# A minibinder against a TfoX N-terminal domain

The starting design is an 88-residue minibinder that lays its second helix across a TfoX N-terminal domain-containing protein from the Terrabacteria group. Every structure and binding outcome here is predicted by computation; none is measured.

Target sequence: MDPEERFTSLVDEFAGLAGVTVPEQCTRRGFGSGALKVNGSIFAMLTGGRLVVKLPRTRVESLVGSGMGGRFEAGKGRPMKEWLTVTVDDDLTWLSLAREALEFVGSRRPAPR

Starting design: GLPFEERVRFFYRDGELYLRDDEGREHRPFADPGSYPRARRILLRIRARVARLPDTPETRRRLEHVGELLLKLDAEFEEHLEEERARQ

The two are predicted to dock like this:
């Protein structure tokens, strides 16, 4: 399954949950990247064909150390502390990590809009 | 007419990403946190420009690339704001 189809299926698992915003599905060319948000904050996104999730720093460190991914880099080679680029291409792994990210971002961030 | 590269207002120089605004000024969007709101505005205008170009594989690739840059910028900005709050 290609990464875009996998991410679309992942988004369906979170649609309708309280506080969760799903990306606008691009039915036209040119607007393909999207993010899952909870209370306005990104917890999961697809970029460069890979899932990127927001997790606590120590969890990111553990997952990198076990070979599940790398630190996400926004540019200029500056790895970010609380973002993991998932290198495992597996539906259950993506779902599990995105659920962890939802709990982390959603339960610890009072983020008014 | 103008070459495609001149109509698409982002490019790499020595591996560093640059954006060109409507006044012709160059910006480095990931250079510092204070530039993120301005960099975001410039990227949105670039996306609008590229979206008006003919629908070709190159144009589609450029739009996808701009979309990825916007997501990366938003993620970095959120982490910066969280670090600022933690210091207070």
């Amino acid at each position: 399954m290609d990464p875009e189809e996998r991410f679309t299926s992942l988004v369906d698992e979170f649609a309708g949950l309280a506080g969760v915003t799903v990306p606008e599905q691009c039915t036209r060319r040119g607007f393909g990247s999207g993010a899952l948000k909870v209370n306005g904050s990104i917890f999961a996104m697809l970029t460069g064909g890979r899932l990127v999730v927001k997790l606590p720093r120590t969890r990111v460190e553990s997952l990198v150390g076990s070979g599940m991914g790398g630190r996400f880099e926004a540019g200029k080679g500056r790895p970010m502390k609380e973002w993991l680029t998932v290198t495992v291409d597996d539906d259950l792994t993506w779902l599990s990590l995105a659920r962890e990210a939802l709990e982390f971002v959603g339960s610890r961030r009072p983020a008014p809009r | 007419g103008l070459p495609f590269e001149e109509r698409v207002r982002f490019f790499y120089r020595d591996g560093e990403l640059y954006l060109r605004d409507d006044e012709g000024r160059e910006h480095r969007p990931f250079a510092d946190p204070g530039s993120y709101p301005r960099a975001r505005r410039i990227l949105l205008r670039i996306r609008a420009r590229v979206a008006r170009l003919p629908d070709t594989p190159e144009t589609r690739r450029r739009l996808e690339h701009v979309g990825e840059l916007l997501l990366k910028l938003d993620a970095e900005f959120e982490e910066h704001l969280e670090e600022e709050r933690a210091r207070q």

Target residues are always labelled as such; all others belong to the binder. At one end of helix 2, L63 rests on target G30, and E64 sits near another acid, target E4. In the middle, L71 lies against target S33 and G34, K72 against target F72 and A74, and A75 against target W83. E76 touches target A74 and M80 and forms a salt bridge with target R78. Farther along, E79 hydrogen-bonds to the target backbone, while E82 and E83 pair with target K54 and K81, respectively. Outside the helix, F30 meets the target loop containing A74, G75 and R78.

Each round makes one or more swaps in the best design so far and is compared with it. Swaps carry forward only when the variant ranks better.

## The acidic face of helix 2 and its surroundings

Round 1 tries E76D, which ranks worse. Aspartate keeps the charge but is one carbon shorter, so it may struggle to reach target R78 and M80. The variant cannot be placed reliably, which leaves that explanation unconfirmed.

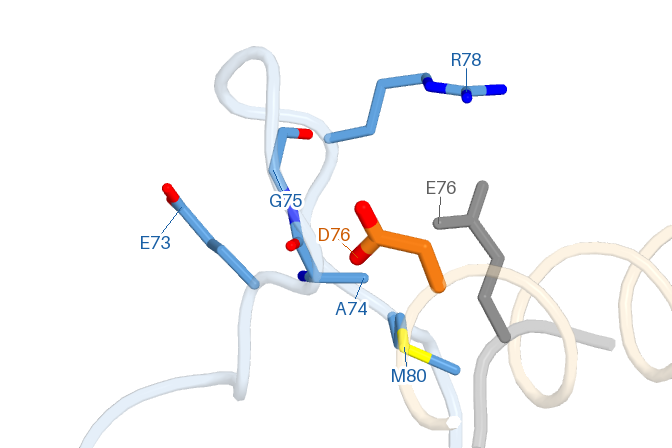
E76D laid onto the earlier pose near target A74, R78 and M80, with the old side chain gray, the new one orange and target residues blue. Only one of the repeated predictions is pictured each time, with dashes for its possible hydrogen bonds; the text follows the consensus of the predictions, so the two can differ.

In round 2, E78R+E79K gives a far poorer predicted binder. E78 only grazes the target, but E79 lies against target M80 and K81 and bonds to the backbone of target K81 and E82. Lysine cannot accept hydrogen bonds as glutamate does, a plausible cost, although the variant has no dependable pose and neither charge reversal is tested alone.

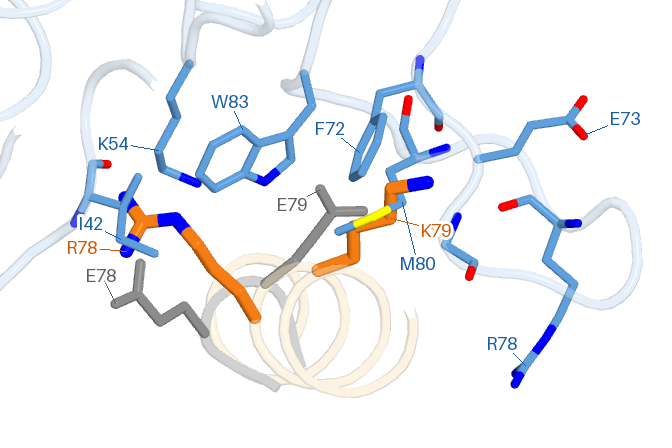
E78R+E79K laid onto the earlier pose, with target I42, K54, M80 and W83.

Round 3 makes R85W, and the ranking is essentially unchanged. Neither side chain holds a steady contact with the target. Elsewhere, F30 leaves target A74 and E79 loses its bond to target E82, at no evident cost.

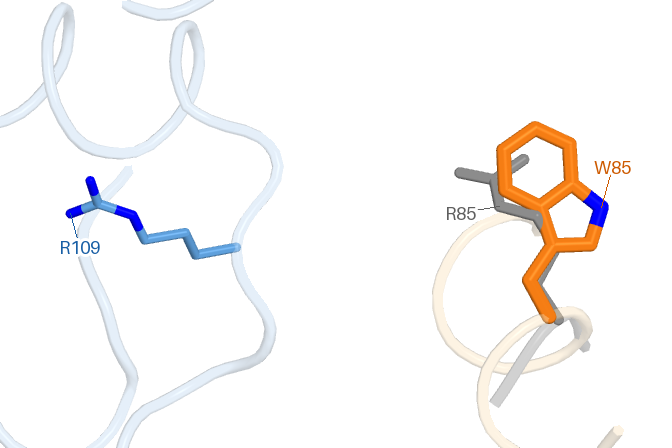
R85W shown with target R109.

With F30Y+D74M in round 4, the modelled interface deteriorates. The first swap adds a hydroxyl to a ring lying against target A74 and G75; the second removes a charge that only brushes target I42. No trustworthy pose emerges to show which matters.

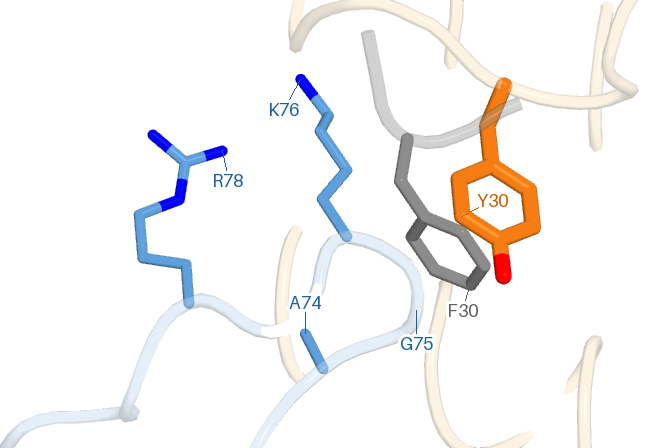
F30Y beside target A74, G75, K76 and R78.

Round 5, A31E+E83W, is predicted to be tolerated, with no net gain. Neither new residue keeps hold of the target, and the salt bridge to target K81 disappears. That bridge may be dispensable, or offset as E78 settles against target S41 and bonds to the backbone of target I42.

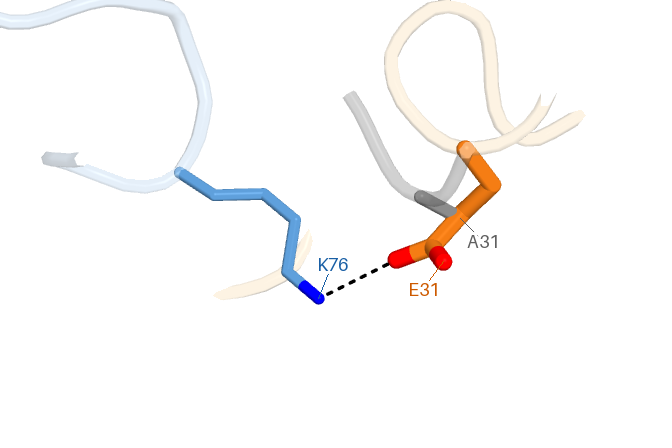
A31E shown with target K76.

## Strand 1 and the neighbouring helix face

Round 6 introduces R9E+F10L, which ranks far better and becomes the best design so far. Neither old residue has a steady target contact. Now the pose shifts: E9 forms a salt bridge with target K76, and both L10 and Y12 make backbone-to-backbone hydrogen bonds with that lysine. Y12 also lies against target G75 and R78, as F30 lets go of the loop.

Replacing a positive charge with a negative one may draw target K76 in, while the smaller leucine may let the backbones meet. The swaps arrive together, so the credit belongs to the pair.

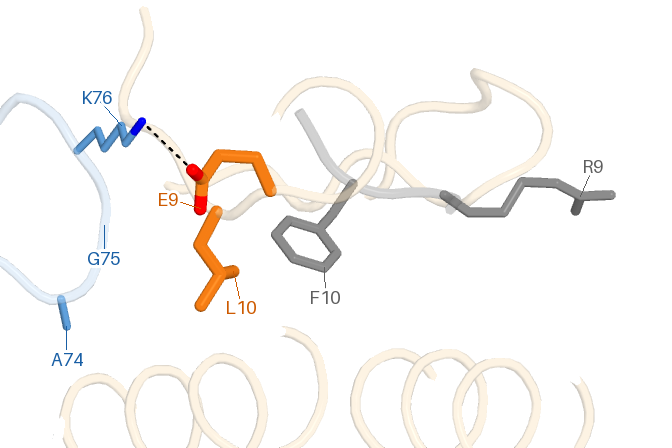
R9E+F10L with target A74, G75 and K76, the old binder laid onto the new pose.

In round 7, L10Y+L71M is predicted to be very damaging. M71 keeps the leucine's contacts and adds target A35, but Y10 has no stable partner, and the strand's backbone bonds to target K76 vanish. A ring at position 10 may fit poorly, as the original phenylalanine also suggests, though M71 could contribute.

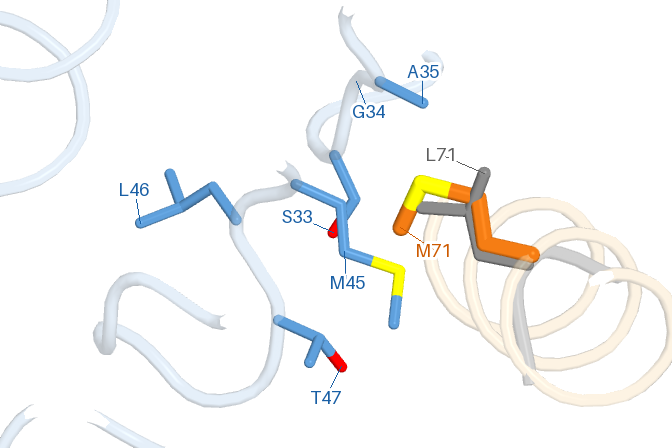
L71M among target S33, G34, A35 and M45.

Round 8 pairs E9D+E78H and ranks far worse. Shortening E9 could strain its salt bridge to target K76, and histidine may not reproduce the bond from E78 to the backbone of target I42. Both ideas are conjecture, since the variant's placement is uncertain.

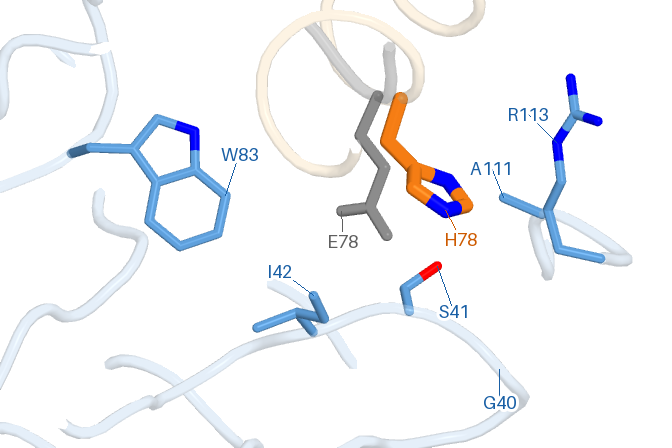
E78H near target S41, I42 and W83.

## The middle of helix 2 and the preceding loop

D55W, in round 9, is predicted to be harmless but no better. The aspartate has no consistent partner, whereas tryptophan leans on target R29. An added contact at the rim need not improve a design.

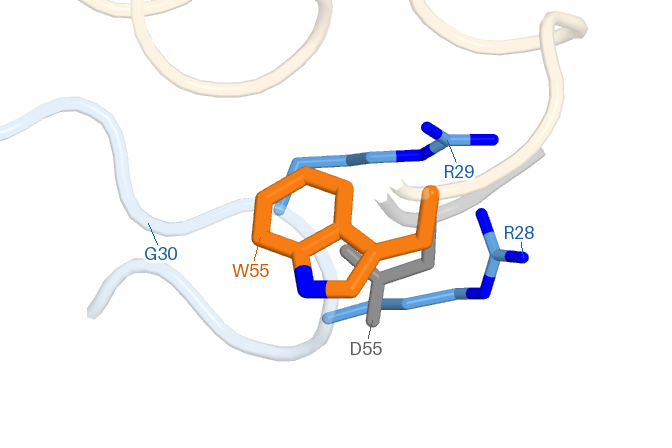
D55W beside target R28, R29 and G30.

Round 10 tries D55F+E76Y, and the modelled interface deteriorates sharply. F55 finds no lasting contact. Y76 still touches target A74 but gives up target M80 and the bond to the backbone of target G75, while L10 loses its bond to target K76. Since position 55 accepts tryptophan, E76Y is the likelier cause.

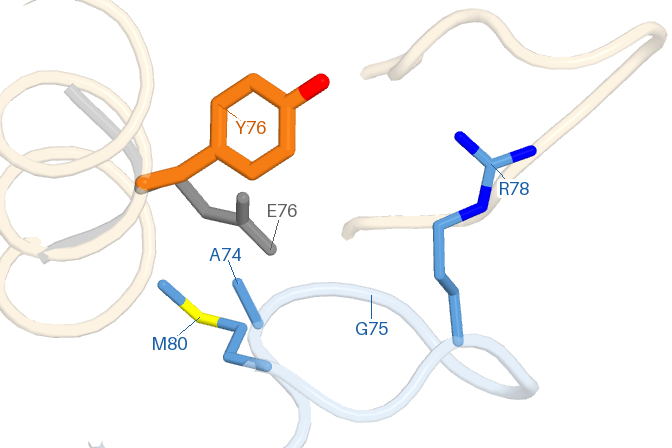
E76Y with target A74, G75, R78 and M80.

Round 11 makes F77I, a poorer predicted binder. F77 only skims target P112, yet with isoleucine the pose shifts and E9 and L10 lose contacts with target K76. The direct contact hardly explains this; the ring may help hold the binder's own shape.

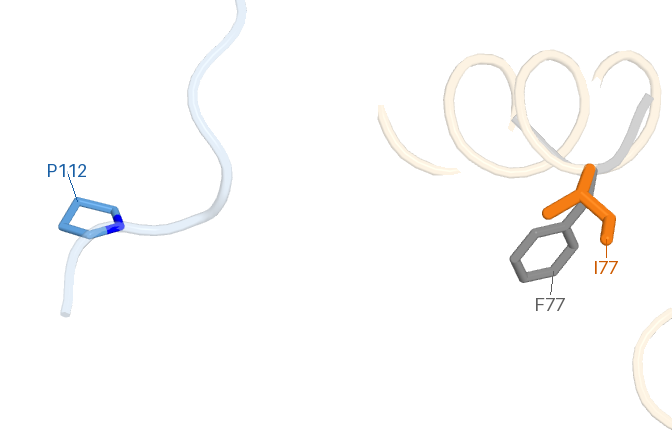
F77I shown with target P112.

In round 12, K72I ranks far worse. Isoleucine still meets target F72 and A74, but L10 and Y12 lose their bonds to target K76, and E76 its bond to target G75. Perhaps the slender, flexible lysine accommodates this loop in a way that a branched side chain cannot. A swap can preserve its own partners while disturbing those of its neighbours.

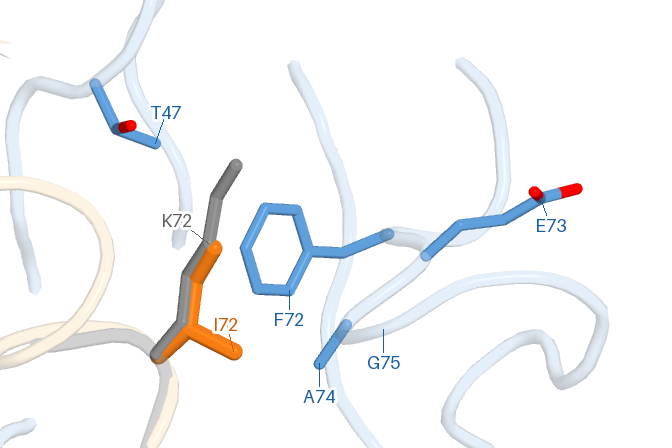
K72I beside target F72, A74 and G75.

L63Y+L71E, in round 13, leaves the ranking about level. Position 63 moves from target F31 to target R29. E71 trades the leucine's packing against target S33, G34 and M45 for a hydrogen bond to target S33 and contact with target A35. New bonds from the backbones of A51 and L53 to target R29 may help balance the exchange.

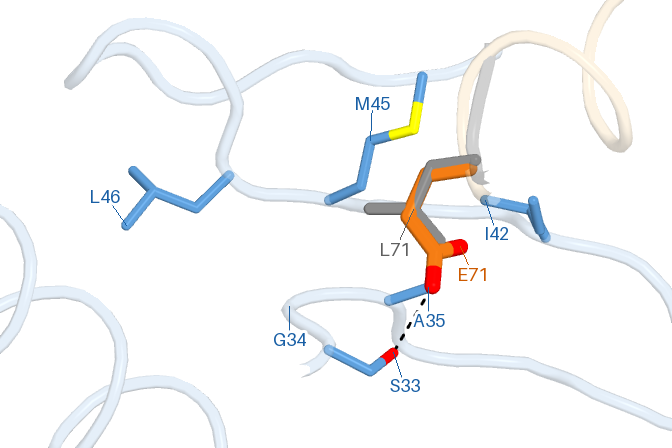
L71E among target S33, G34, A35 and M45.

Round 14, E76F+E82Q, is predicted to be harmful. Like tyrosine, F76 retains only target A74. Q82 touches target R108 but cannot keep the glutamate's salt bridges to target K54 and R108. The pose shifts, with F30 returning to the target loop as strand 1 loses contacts there. Either swap could contribute, though the result fits a preference for glutamate at 76.

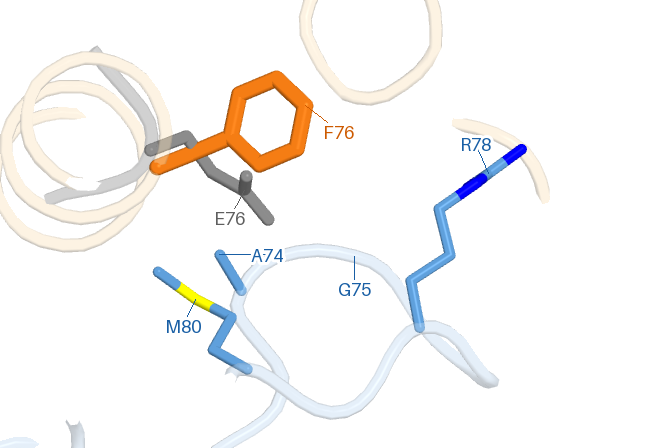
E76F with target A74, G75, R78 and M80.

## The flanks of helix 2 and the binder's strands

Round 15 makes E64R+L81E; the modelled interface improves, and both swaps carry forward. Where E64 faces the like charge of target E4, R64 forms a salt bridge, keeps contact with target F31 and adds a backbone hydrogen bond with target S33. E81 loses the leucine's contact with target A111, while A51 and D55 engage target R29. Turning repulsion into attraction is the likeliest explanation, although E64R is not tested alone.

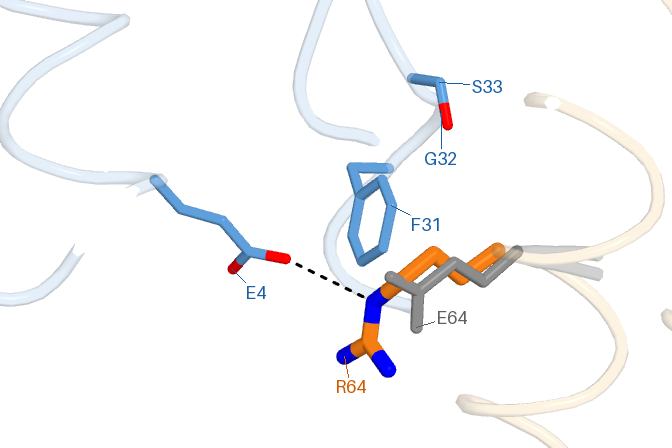
E64R near target E4, F31 and S33.

In round 16, Y12F+L17E yields a much poorer predicted binder. F12 loses the tyrosine's contacts with target G75 and R78 and its backbone bond to target K76. L17 scarcely reaches the target, but a charge there might unsettle the binder's strands. That effect cannot be separated from removal of the Y12 hydroxyl.

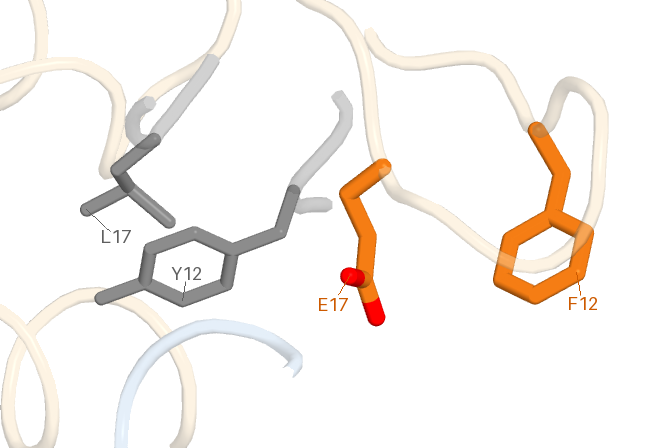
Y12F+L17E, the old binder laid onto the new pose, with no target residue close enough to draw.

Round 17 tries E9Q+L53E, which ranks about the same. By now E9 rests against target K76 without a salt bridge, and glutamine does likewise, suggesting that the charge is dispensable here. Position 53 bonds to target R29 through its backbone, a contact that survives the change of side chain.

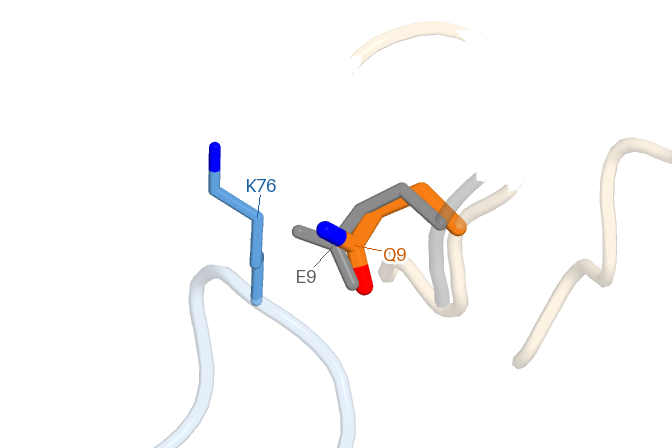
E9Q beside target K76.

D74R, in round 18, is predicted to be advantageous and joins the best design so far. Aspartate hardly reaches target I42, whereas arginine lies against it and hydrogen-bonds to the backbone of target P112. Nearby, E78 gains contact with target A111, and R85 bonds to the backbone of target R109. Arginine's length and hydrogen-bond donors seem suited to engaging the target's C-terminal tail.

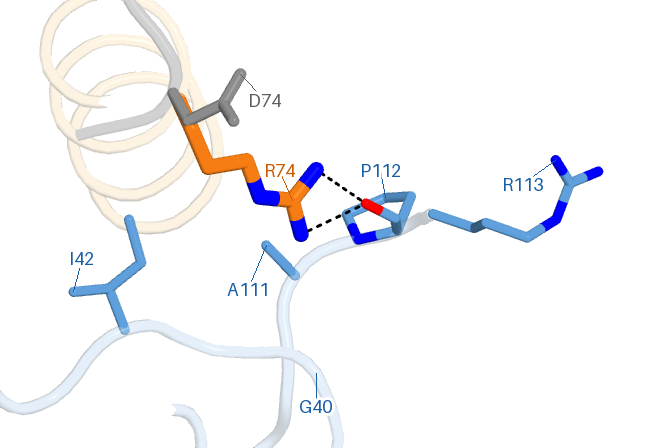
D74R with target I42, A111, P112 and R113.

Round 19 makes L10K, which ranks worse. Lysine bonds to the backbone of target A74, but the leucine's contact with target G75 goes, along with the backbone bonds from positions 10 and 12 to target K76. Gains elsewhere, including a salt bridge from D55 to target R29, apparently do not compensate.

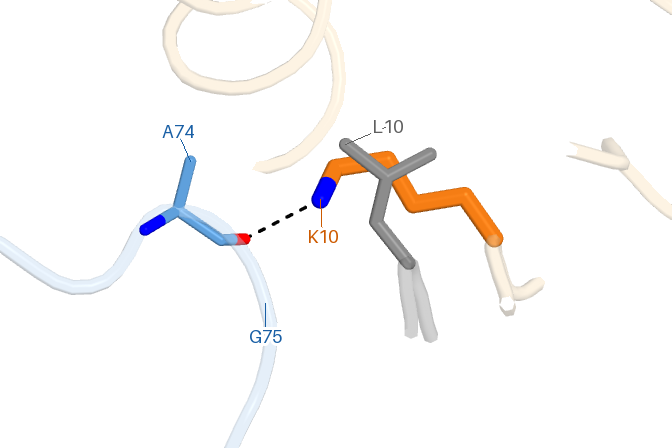
L10K beside target A74 and G75.

## The whole interface

The best design overall comes from round 18. It carries R9E+F10L+E64R+D74R+L81E, ranks far better than the start and has a confidently predicted interface.

Final design: GLPFEERVELFYRDGELYLRDDEGREHRPFADPGSYPRARRILLRIRARVARLPDTPETRRRLRHVGELLLKLRAEFEEHEEEERARQ

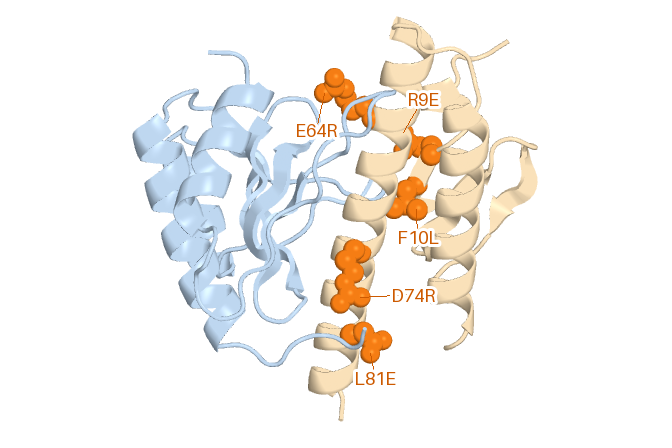
The final complex, with the target pale blue, the binder pale orange and side chains that differ from the start as orange spheres.

Above all, the predictions favor a binder that holds the target loop from A74 to R78 with both strand 1 and helix 2. That means leucine at 10 and tyrosine at 12, whose backbones bond to target K76, with glutamate or glutamine at 9. On the helix, they favor lysine at 72 and a full-length glutamate at 76. Around this core, the preferred design places arginine at 64 opposite target E4 and arginine at 74 toward the target's tail, and it retains F77 and the glutamates at 78, 79 and 82.

Positions 53, 55, 63, 71, 83 and 85 appear more forgiving in the settings tried. The predictions argue against an aromatic residue or lysine at 10, isoleucine at 72 or 77, a shorter or aromatic side chain at 76, and reversing the charges at 78 and 79 together. They give little reason to add contacts at the rim at the expense of the strand's backbone bonds to target K76.